Interviewer: The target is the ribonuclease P protein component from a Chloroflexota bacterium, perhaps one domain of it. Its sequence: MKRKYRLSEKEQFQRVRREGRSWSNRLAVLCAQRNDLGHNRYGFAVSRRIGKAVVRNRVKRLLREAIRLRHDTIKPGWDLVFIARGPIRTATFQMVDDAVVELLQRASLLYKNEDTRTDTD
The binder is an 84-residue miniprotein, and this is the first parent sequence: QEGLYGISTENEVVDYFARALNQRSIKSFEENTKEEAIEQLYDFYEETVEYLKEKGVPVDFKDFKEFFLDLMEFAIEEYEEENQ

Here is the predicted structure of the unmutated complex.
């Protein structure tokens, strides 16, 4: 994930957690707060409770990939923190992806999906 | 647990609790020792569980405890990183 799209400082994480709105499902918690940057920043909180370094790195990679796949469909101007919950440890990518989409939808952070655009030709 | 007033589903509980715990953990670690902050967060969790049981809100309390522990561990790690 490119550096400009990354929450990298503790103060940034804390601000989003303290002041933002949050939504939860079985795999993760999403905290979200408006920013003034014209683009989104993403942070991924994966504590030692999730597992050893190999497991934590896998979970971070799955969350980043789910975000990367829909980067252009997420409304801009938001700082987002995803906090991993224990059950994510054994989740497949499809499960992680579905969980991320659900949270973004509940937060109203996705552009409306339309059915395939009607082809006039 | 006045913030839980009118909440009747597990999804509403989980969403409220995540926001409340995030706010409380930041404040507790700011104002107290690590050990005091952890104790205050456990107290908040236990008060929440007691309230939910008294009101008969249908919550899987084994799962809810794991949820609390997930959030608290991140808060502890964030404090340790900030103060180490």
């Amino acid at each position: 994930m490119k550096r400009k799209y990354r929450l990298s400082e503790k103060e940034q994480f804390q601000r989003v957690r303290r002041e933002g709105r949050s939504w939860s499902n079985r795999l993760a918690v999403l905290c979200a707060q408006r920013n003034d940057l014209g683009h989104n920043r993403y942070g991924f909180a994966v504590s030692r409770r999730i597992g050893k370094a190999v497991v934590r790195n896998r979970v971070k990679r799955l969350l980043r990939e789910a975000i990367r796949l829909r980067h252009d469909t997420i409304k801009p101007g938001w700082d987002l923190v995803f906090i991993a919950r224990g059950p994510i440890r054994t989740a497949t990518f499809q499960m992680v992806d579905d969980a991320v989409v659900e949270l973004l939808q509940r937060a109203s952070l996705l552009y409306k999906n339309e059915d395939t655009r009607t082809d006039t030709d | 647990q006045e913030g839980l007033y009118g909440i009747s589903t597990e999804n509403e509980v989980v969403d409220y609790f995540a926001r409340a715990l995030n706010q409380r953990s930041i404040k507790s670690f700011e104002e107290n020792t690590k050990e005091e902050a952890i104790e205050q967060l456990y107290d908040f969790y236990e008060e929440t569980v007691e309230y939910l049981k008294e009101k008969g809100v249908p919550v899987d309390f084994k799962d809810f405890k794991e949820f609390f522990l997930d959030l608290m561990e991140f808060a502890i790690e964030e404090y340790e990183e900030e103060n180490q």
What does the site look like?

Designer: It is strongly basic. The target's K10, R17, R18, R21, R26, R48, R49, R85 and R106 crowd around a smaller nonpolar patch that includes V29, A45 and I83. The binder lays two helices on it, helix 1 and helix 3. All of this is in silico: the structures are modelled, and each verdict on binding is a model's judgement of the interface, not a laboratory measurement.

Interviewer: Take E66->D/E77->N, both on the binder's helix 3. What happens?

Designer: This candidate is predicted to impair binding badly, so the parent sequence stays. D66 keeps the salt bridge that E66 makes with the target's R49. E77 packs on the target's S47 and R48 and hydrogen-bonds to the backbone of R48, while N77 only grazes R48. The loss at 77 may matter, since asparagine is shorter and uncharged, but the edits come together.

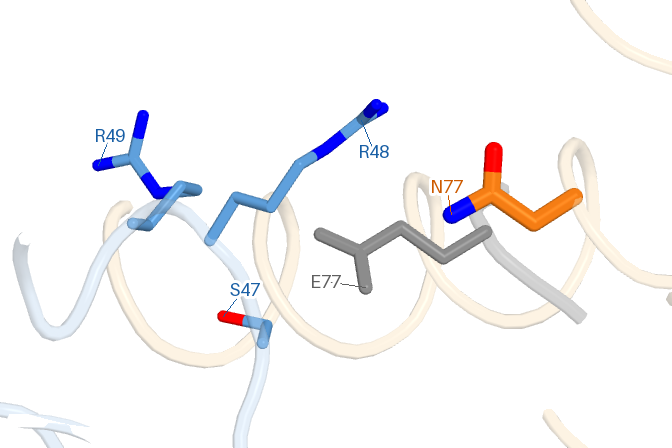
E77->N, with the old side chain gray, the new one orange and the target's S47, R48 and R49 blue. These views use one predicted model apiece and draw its polar contacts as dashes; only those that persist from model to model count as bonds in the text.

Interviewer: Next, D15->Y on helix 1, with F67->D/E77->M on helix 3.

Designer: Binding is predicted to be heavily impaired, and the parent sequence is kept. D15 hydrogen-bonds to the backbone of the target's S24 and pairs with R106; F67 packs on S24, V29 and R85. The model settles on no reliable pose for the candidate, so there are no new contacts to read. One plausible strain is that Y15 gives up a negative charge beside an arginine.

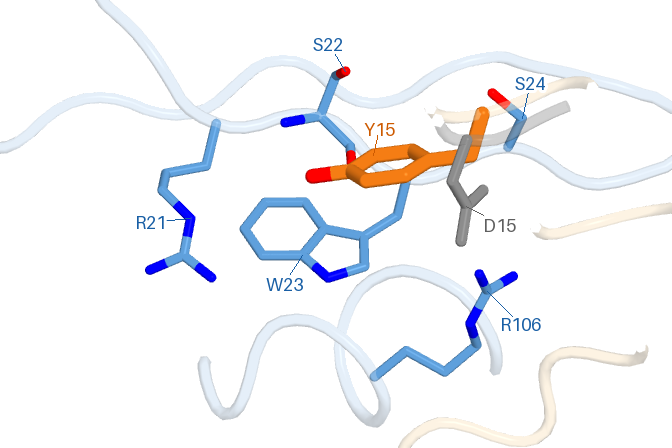
D15->Y, laid onto the earlier design's pose, near the target's R21, S22, W23, S24 and R106.

Interviewer: And E66->T/F74->R, again on helix 3?

Designer: A large predicted loss of binding, so nothing carries forward. In the parent sequence E66 pairs with the target's R49, and F74 packs on R17 and A45. Again the candidate has no trustworthy pose. R74 would put a positive charge near the target's R17, which probably repels it, though T66 also removes a charge and the two can't be separated.

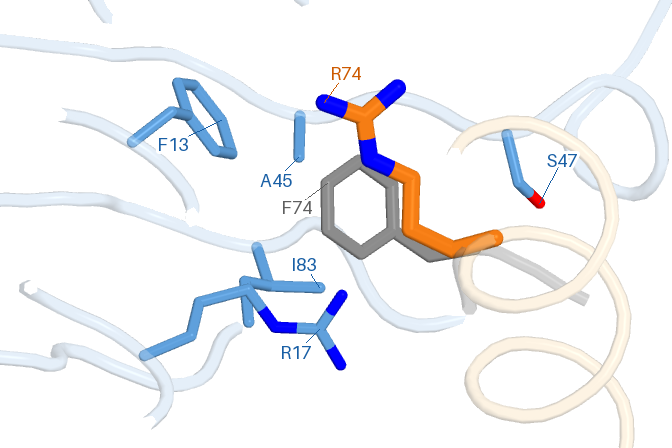
F74->R, with the target's F13, R17, A45, S47 and I83.

Interviewer: Now helix 1, with D15->E/R19->K. Both keep their charge.

Designer: Even so, the candidate is predicted to impair binding, and the parent sequence remains. E15 loses both the hydrogen bond to the backbone of S24 and the salt bridge with R106, and pairs with the target's R21 instead. R19 sits close to R21, like charge against like; K19 makes only glancing contact with R18, E19, G20 and S22 of the target. D70 gains a salt bridge with R85, which evidently doesn't compensate. The longer acid at 15 may simply fit less well.

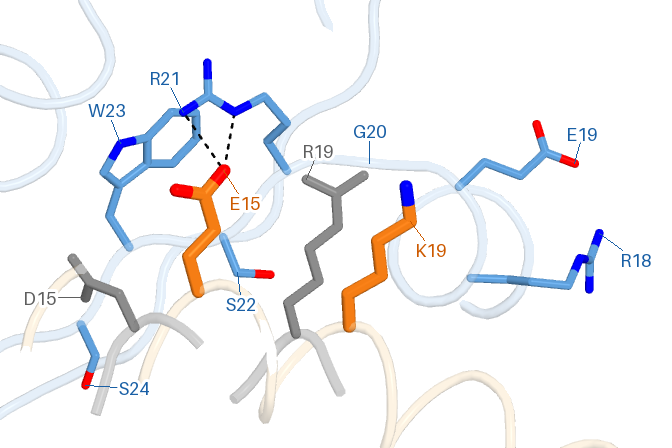
D15->E/R19->K beside the target's R18, E19, G20, R21, S22, W23 and S24.

Interviewer: What about N11->E on helix 1 with F67->L on helix 3?

Designer: This one is predicted to improve binding by a wide margin, and both edits enter the parent sequence. N11 has no steady contact; E11 packs on the target's R106 and forms a salt bridge with it, despite lying near the like-charged E102. L67 keeps the packing on R85 but gives up S24 and V29. Elsewhere, D63 gains a hydrogen bond from its own backbone to R85, and D70 a salt bridge with R85. The new acid-arginine pair is a likely contributor, but neither edit is tested alone.

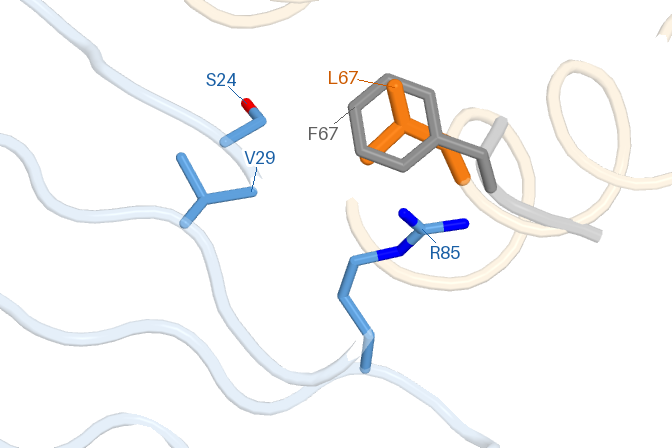
F67->L, with the target's S24, V29 and R85.

Interviewer: From that parent sequence, try E77->S/E82->Q on helix 3.

Designer: It is predicted to impair binding, so both glutamates stay. E77 now also pairs with the target's R48, besides packing on S47 and R48 and bonding to the R48 backbone. S77 is left with a light touch on those two residues. Q82 still packs on K10 but loses its salt bridge. Both edits remove negative charge facing a basic surface, which probably costs binding.

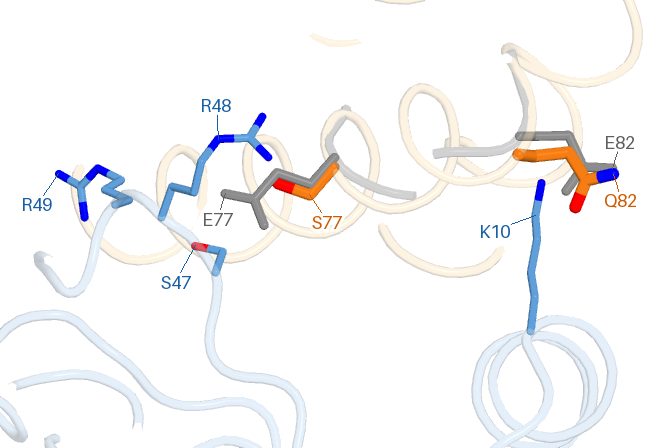
E77->S/E82->Q, with the target's K10, S47, R48 and R49.

Interviewer: Three edits on helix 1: R19->E/N22->L/Q23->R.

Designer: The candidate is predicted to improve binding, and all three edits join the parent sequence. R19 hydrogen-bonds to the backbone of the target's G20; E19 instead pairs with R21, packs on R21 and S22, and bonds to the S22 backbone. L22 trades N22's contacts with R17 for packing on I83. R23 keeps Q23's contacts with R18 and adds a bond to the backbone of G20. Nearby, L71 reaches V29 and F74 reaches I83, while E78 loses K10 and Q14. Opposite charge at 19 and a nonpolar match at 22 are both reasonable explanations, with the credit undivided.

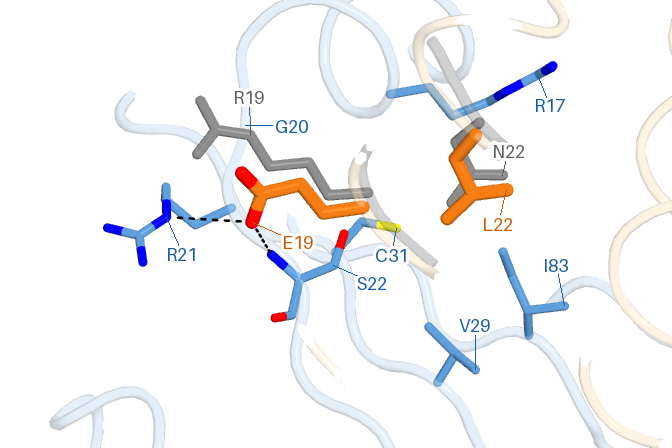
R19->E/N22->L, with the target's R17, G20, R21, S22, V29, C31 and I83.

Interviewer: Then E19->R on helix 1, with E66->V/L71->P on helix 3?

Designer: Predicted binding drops sharply, and the parent sequence holds. What is at stake is E19's pairing with the target's R21, E66's with R49, and L71's packing on V29 and I83. The model finds no dependable pose. Proline tends to break helices, and R19 sets positive against positive, so there is more than one candidate cause.

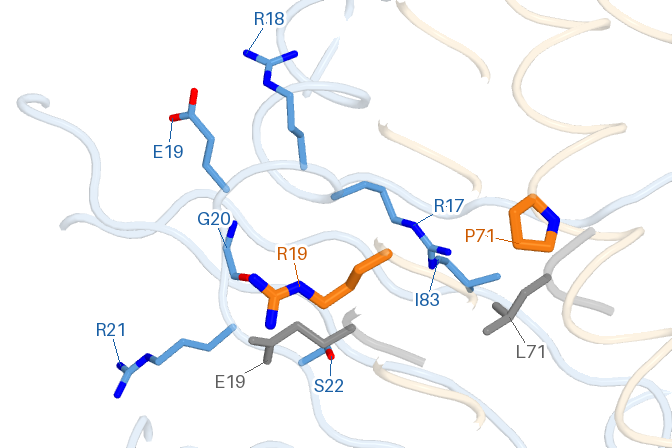
E19->R/L71->P, with the target's R17, R18, E19, G20, R21, S22 and I83.

Interviewer: How about L22->F on helix 1 and D70->E/E78->L on helix 3?

Designer: Binding is predicted to be much impaired; the edits are dropped. F22 actually packs on more of the target, with V16 and C31 as well as I83. L78 packs on F13 and V16 but loses its salt bridge with R17. E70 still pairs with R85 and bonds to the G86 backbone, yet only packs on R49. L71, E73 and F74 each lose a contact too. Lost charge pairing may outweigh the added nonpolar packing.

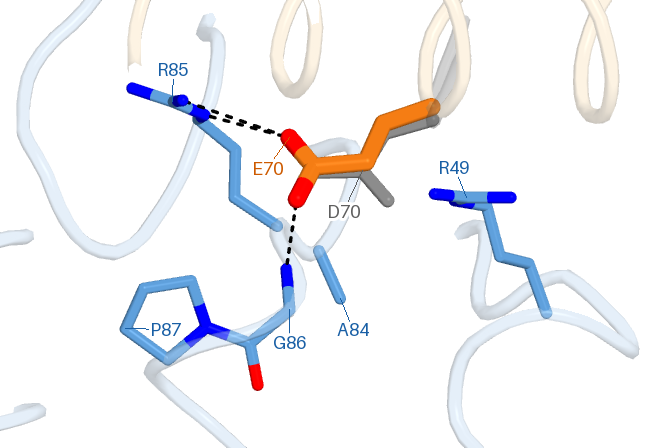
D70->E, with the target's R49, A84, R85, G86 and P87.

Interviewer: R23->Q/S25->Y on helix 1, plus E77->A on helix 3.

Designer: Far weaker binding is predicted, so the parent sequence is unchanged. Q23 merely brushes R17 and G20, losing the bonds to the backbones of R18 and G20. Y25 keeps S25's hydrogen bond to the target's R17 and packs on it as well. A77 has no steady contact, and E80 loses its salt bridge with R48. The small, uncharged alanine can't replace what E77 offers R48, which is probably part of the cost.

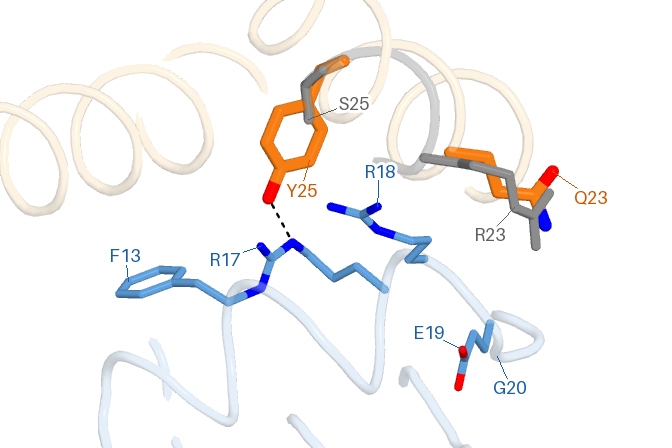
R23->Q/S25->Y, with the target's F13, R17, R18, E19 and G20.

Interviewer: On helix 3, F74->V/E78->Q.

Designer: Predicted binding is essentially unchanged, so the parent sequence isn't replaced. V74 still packs on the target's A45 but loses R17 and I83. Q78 swaps a salt bridge with R17 for hydrogen bonds to R17 and to the backbone of K10. The smaller nonpolar side chain and the new polar contacts may roughly cancel out.

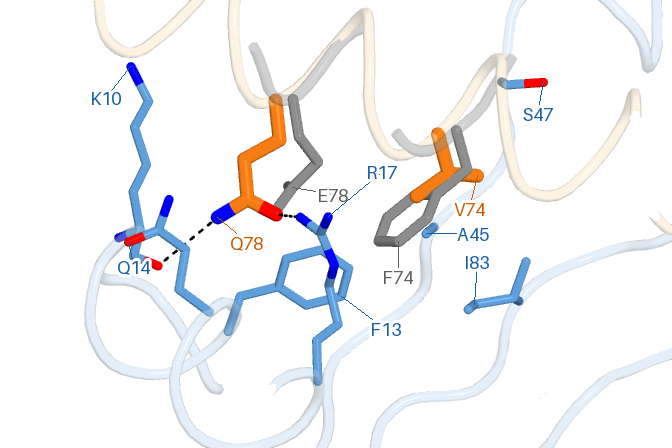
F74->V/E78->Q, with the target's K10, F13, Q14, R17, A45, S47 and I83.

Interviewer: S25->Y on helix 1, with L67->V/F74->Y on helix 3?

Designer: It is predicted to impair binding severely and is set aside. The edited positions don't show why: Y25 adds packing on R17, V67 still packs on R85, and Y74 keeps F74's contacts while adding a hydrogen bond to R17. The visible losses are elsewhere, where D63 gives up its salt bridge with R26 and its backbone bond to R85, and E73 its packing on S47.

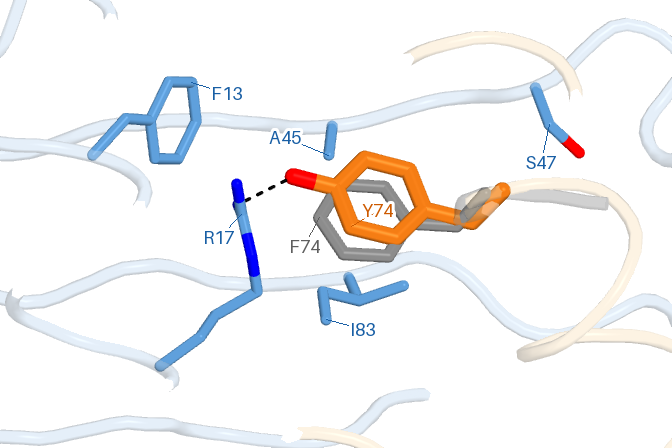
F74->Y, with the target's F13, R17, A45, S47 and I83.

Interviewer: L22->Q on helix 1 and E73->P on helix 3.

Designer: Another large predicted loss, and the parent sequence stays. Q22 turns from the target's I83 to R17, packing and hydrogen-bonding there. P73 still packs on R49 but loses S47 and the salt bridge with R48. L71 also lets go of V29. Proline's poor fit within a helix is a likely problem, alongside a polar side chain replacing a nonpolar one.

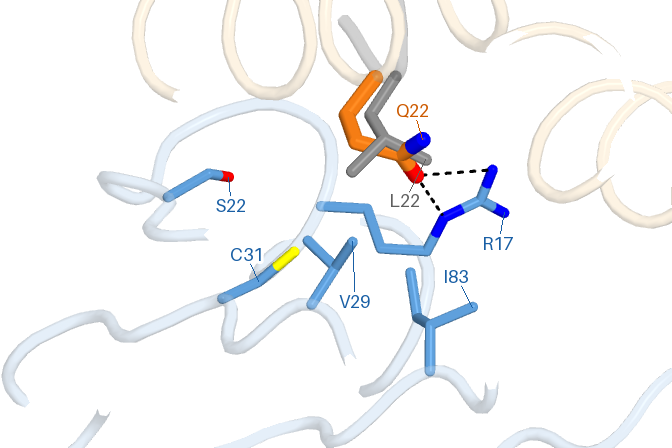
L22->Q, with the target's R17, S22, V29, C31 and I83.

Interviewer: Now the charge reversals E11->K on helix 1 and E66->K on helix 3.

Designer: The candidate is predicted to impair binding, so both glutamates remain. K11 pairs with the target's E102 but now sits near R106 with like charge. K66 hardly contacts R49 or R85, and the salt bridge with R49 is gone. D63 and E73 also lose salt bridges, with R26 and R48. Adding positive charge to a basic site is the probable cost.

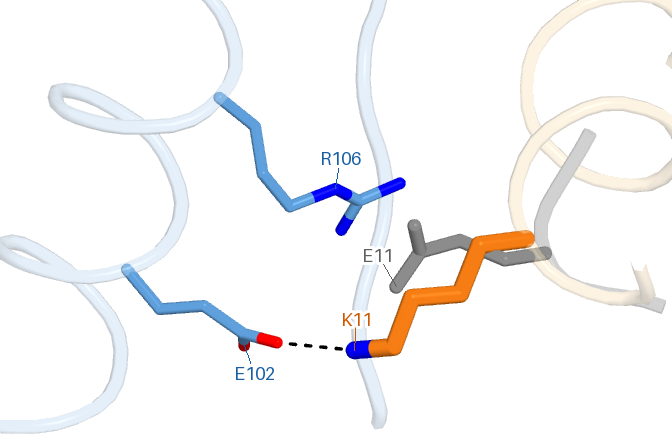
E11->K, with the target's E102 and R106.

Interviewer: E66->D/D70->M, both on helix 3?

Designer: Binding is predicted to suffer, and the edits aren't kept. D66 makes only slight contact with R49, G86 and P87, without the salt bridge. M70 packs on the target's R49, I50 and R85, but loses D70's pairing with both arginines and its bond to the G86 backbone. Methionine has no charge to offer them, a likely reason.

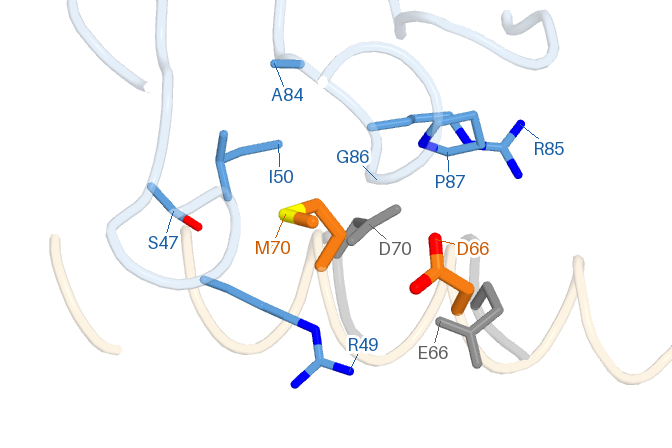
D70->M/E66->D, with the target's S47, R49, I50, A84, R85, G86 and P87.

Interviewer: And D15->E/R23->M on helix 1 with D70->E on helix 3?

Designer: Predicted binding is strongly impaired, leaving the parent sequence in place. E15 keeps all of D15's contacts here, with W23, S24 and R106. M23 scarcely touches R17 and R18, losing its backbone hydrogen bonds. E70 keeps R85 and the G86 backbone but not the salt bridge with R49. Those losses may contribute, as may smaller ones at E11, D63 and L71.

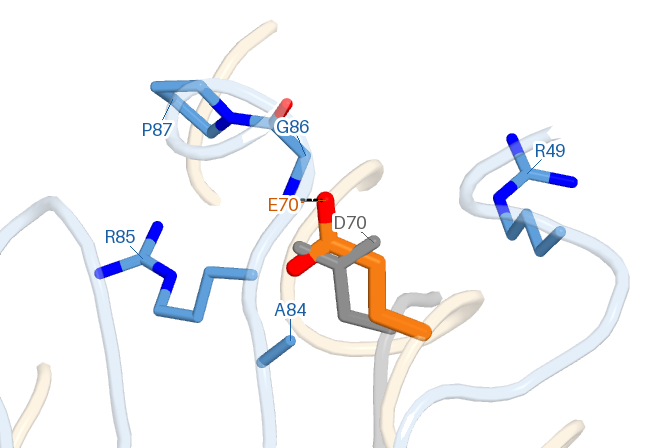
D70->E, with the target's R49, A84, R85, G86 and P87.

Interviewer: So which sequence is the overall best?

Designer: The one carrying N11->E/R19->E/N22->L/Q23->R/F67->L. It is predicted to bind far better than the starting design, with a confident modelled interface: QEGLYGISTEEEVVDYFAEALLRRSIKSFEENTKEEAIEQLYDFYEETVEYLKEKGVPVDFKDFKELFLDLMEFAIEEYEEENQ

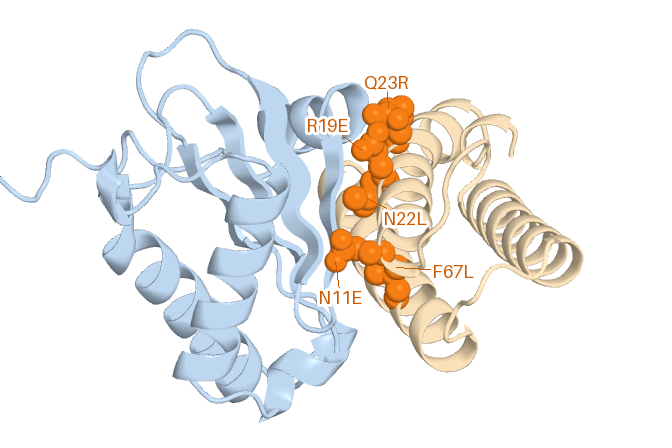
The whole final complex, target pale blue and binder pale orange, with the side chains that differ from the start as orange spheres.

Interviewer: What does this target want from a binder?

Designer: The predictions favor acids facing its arginines. On helix 1, that means E11 and D15 toward R106 and E19 toward R21. On helix 3, it means E66 toward R49, D70 between R49 and R85, and E77 at R48. Every replacement tried at 15, 66, 70 and 77 sits in a candidate predicted to be worse, even when the charge is kept, though always with other edits alongside.

Between the acids, the surface favors modest nonpolar side chains: L22 and L71 near I83, L67 on R85, and F74 on A45 and I83. Position 74 seems to tolerate valine, at least alongside E78->Q, and 78 seems to accept glutamine in that same pair. R23 is the useful exception to the acid rule, since it bonds to the target's backbone at R18 and G20.

What to avoid is positive charge at 11, 19, 66 or 74, and proline within helix 3. Extra packing alone is a poor guide: F22, L78, Y25 and M70 all gain some, yet each belongs to a candidate predicted to bind less well. Because edits are always combined, these are leanings about positions, not proof for any single residue.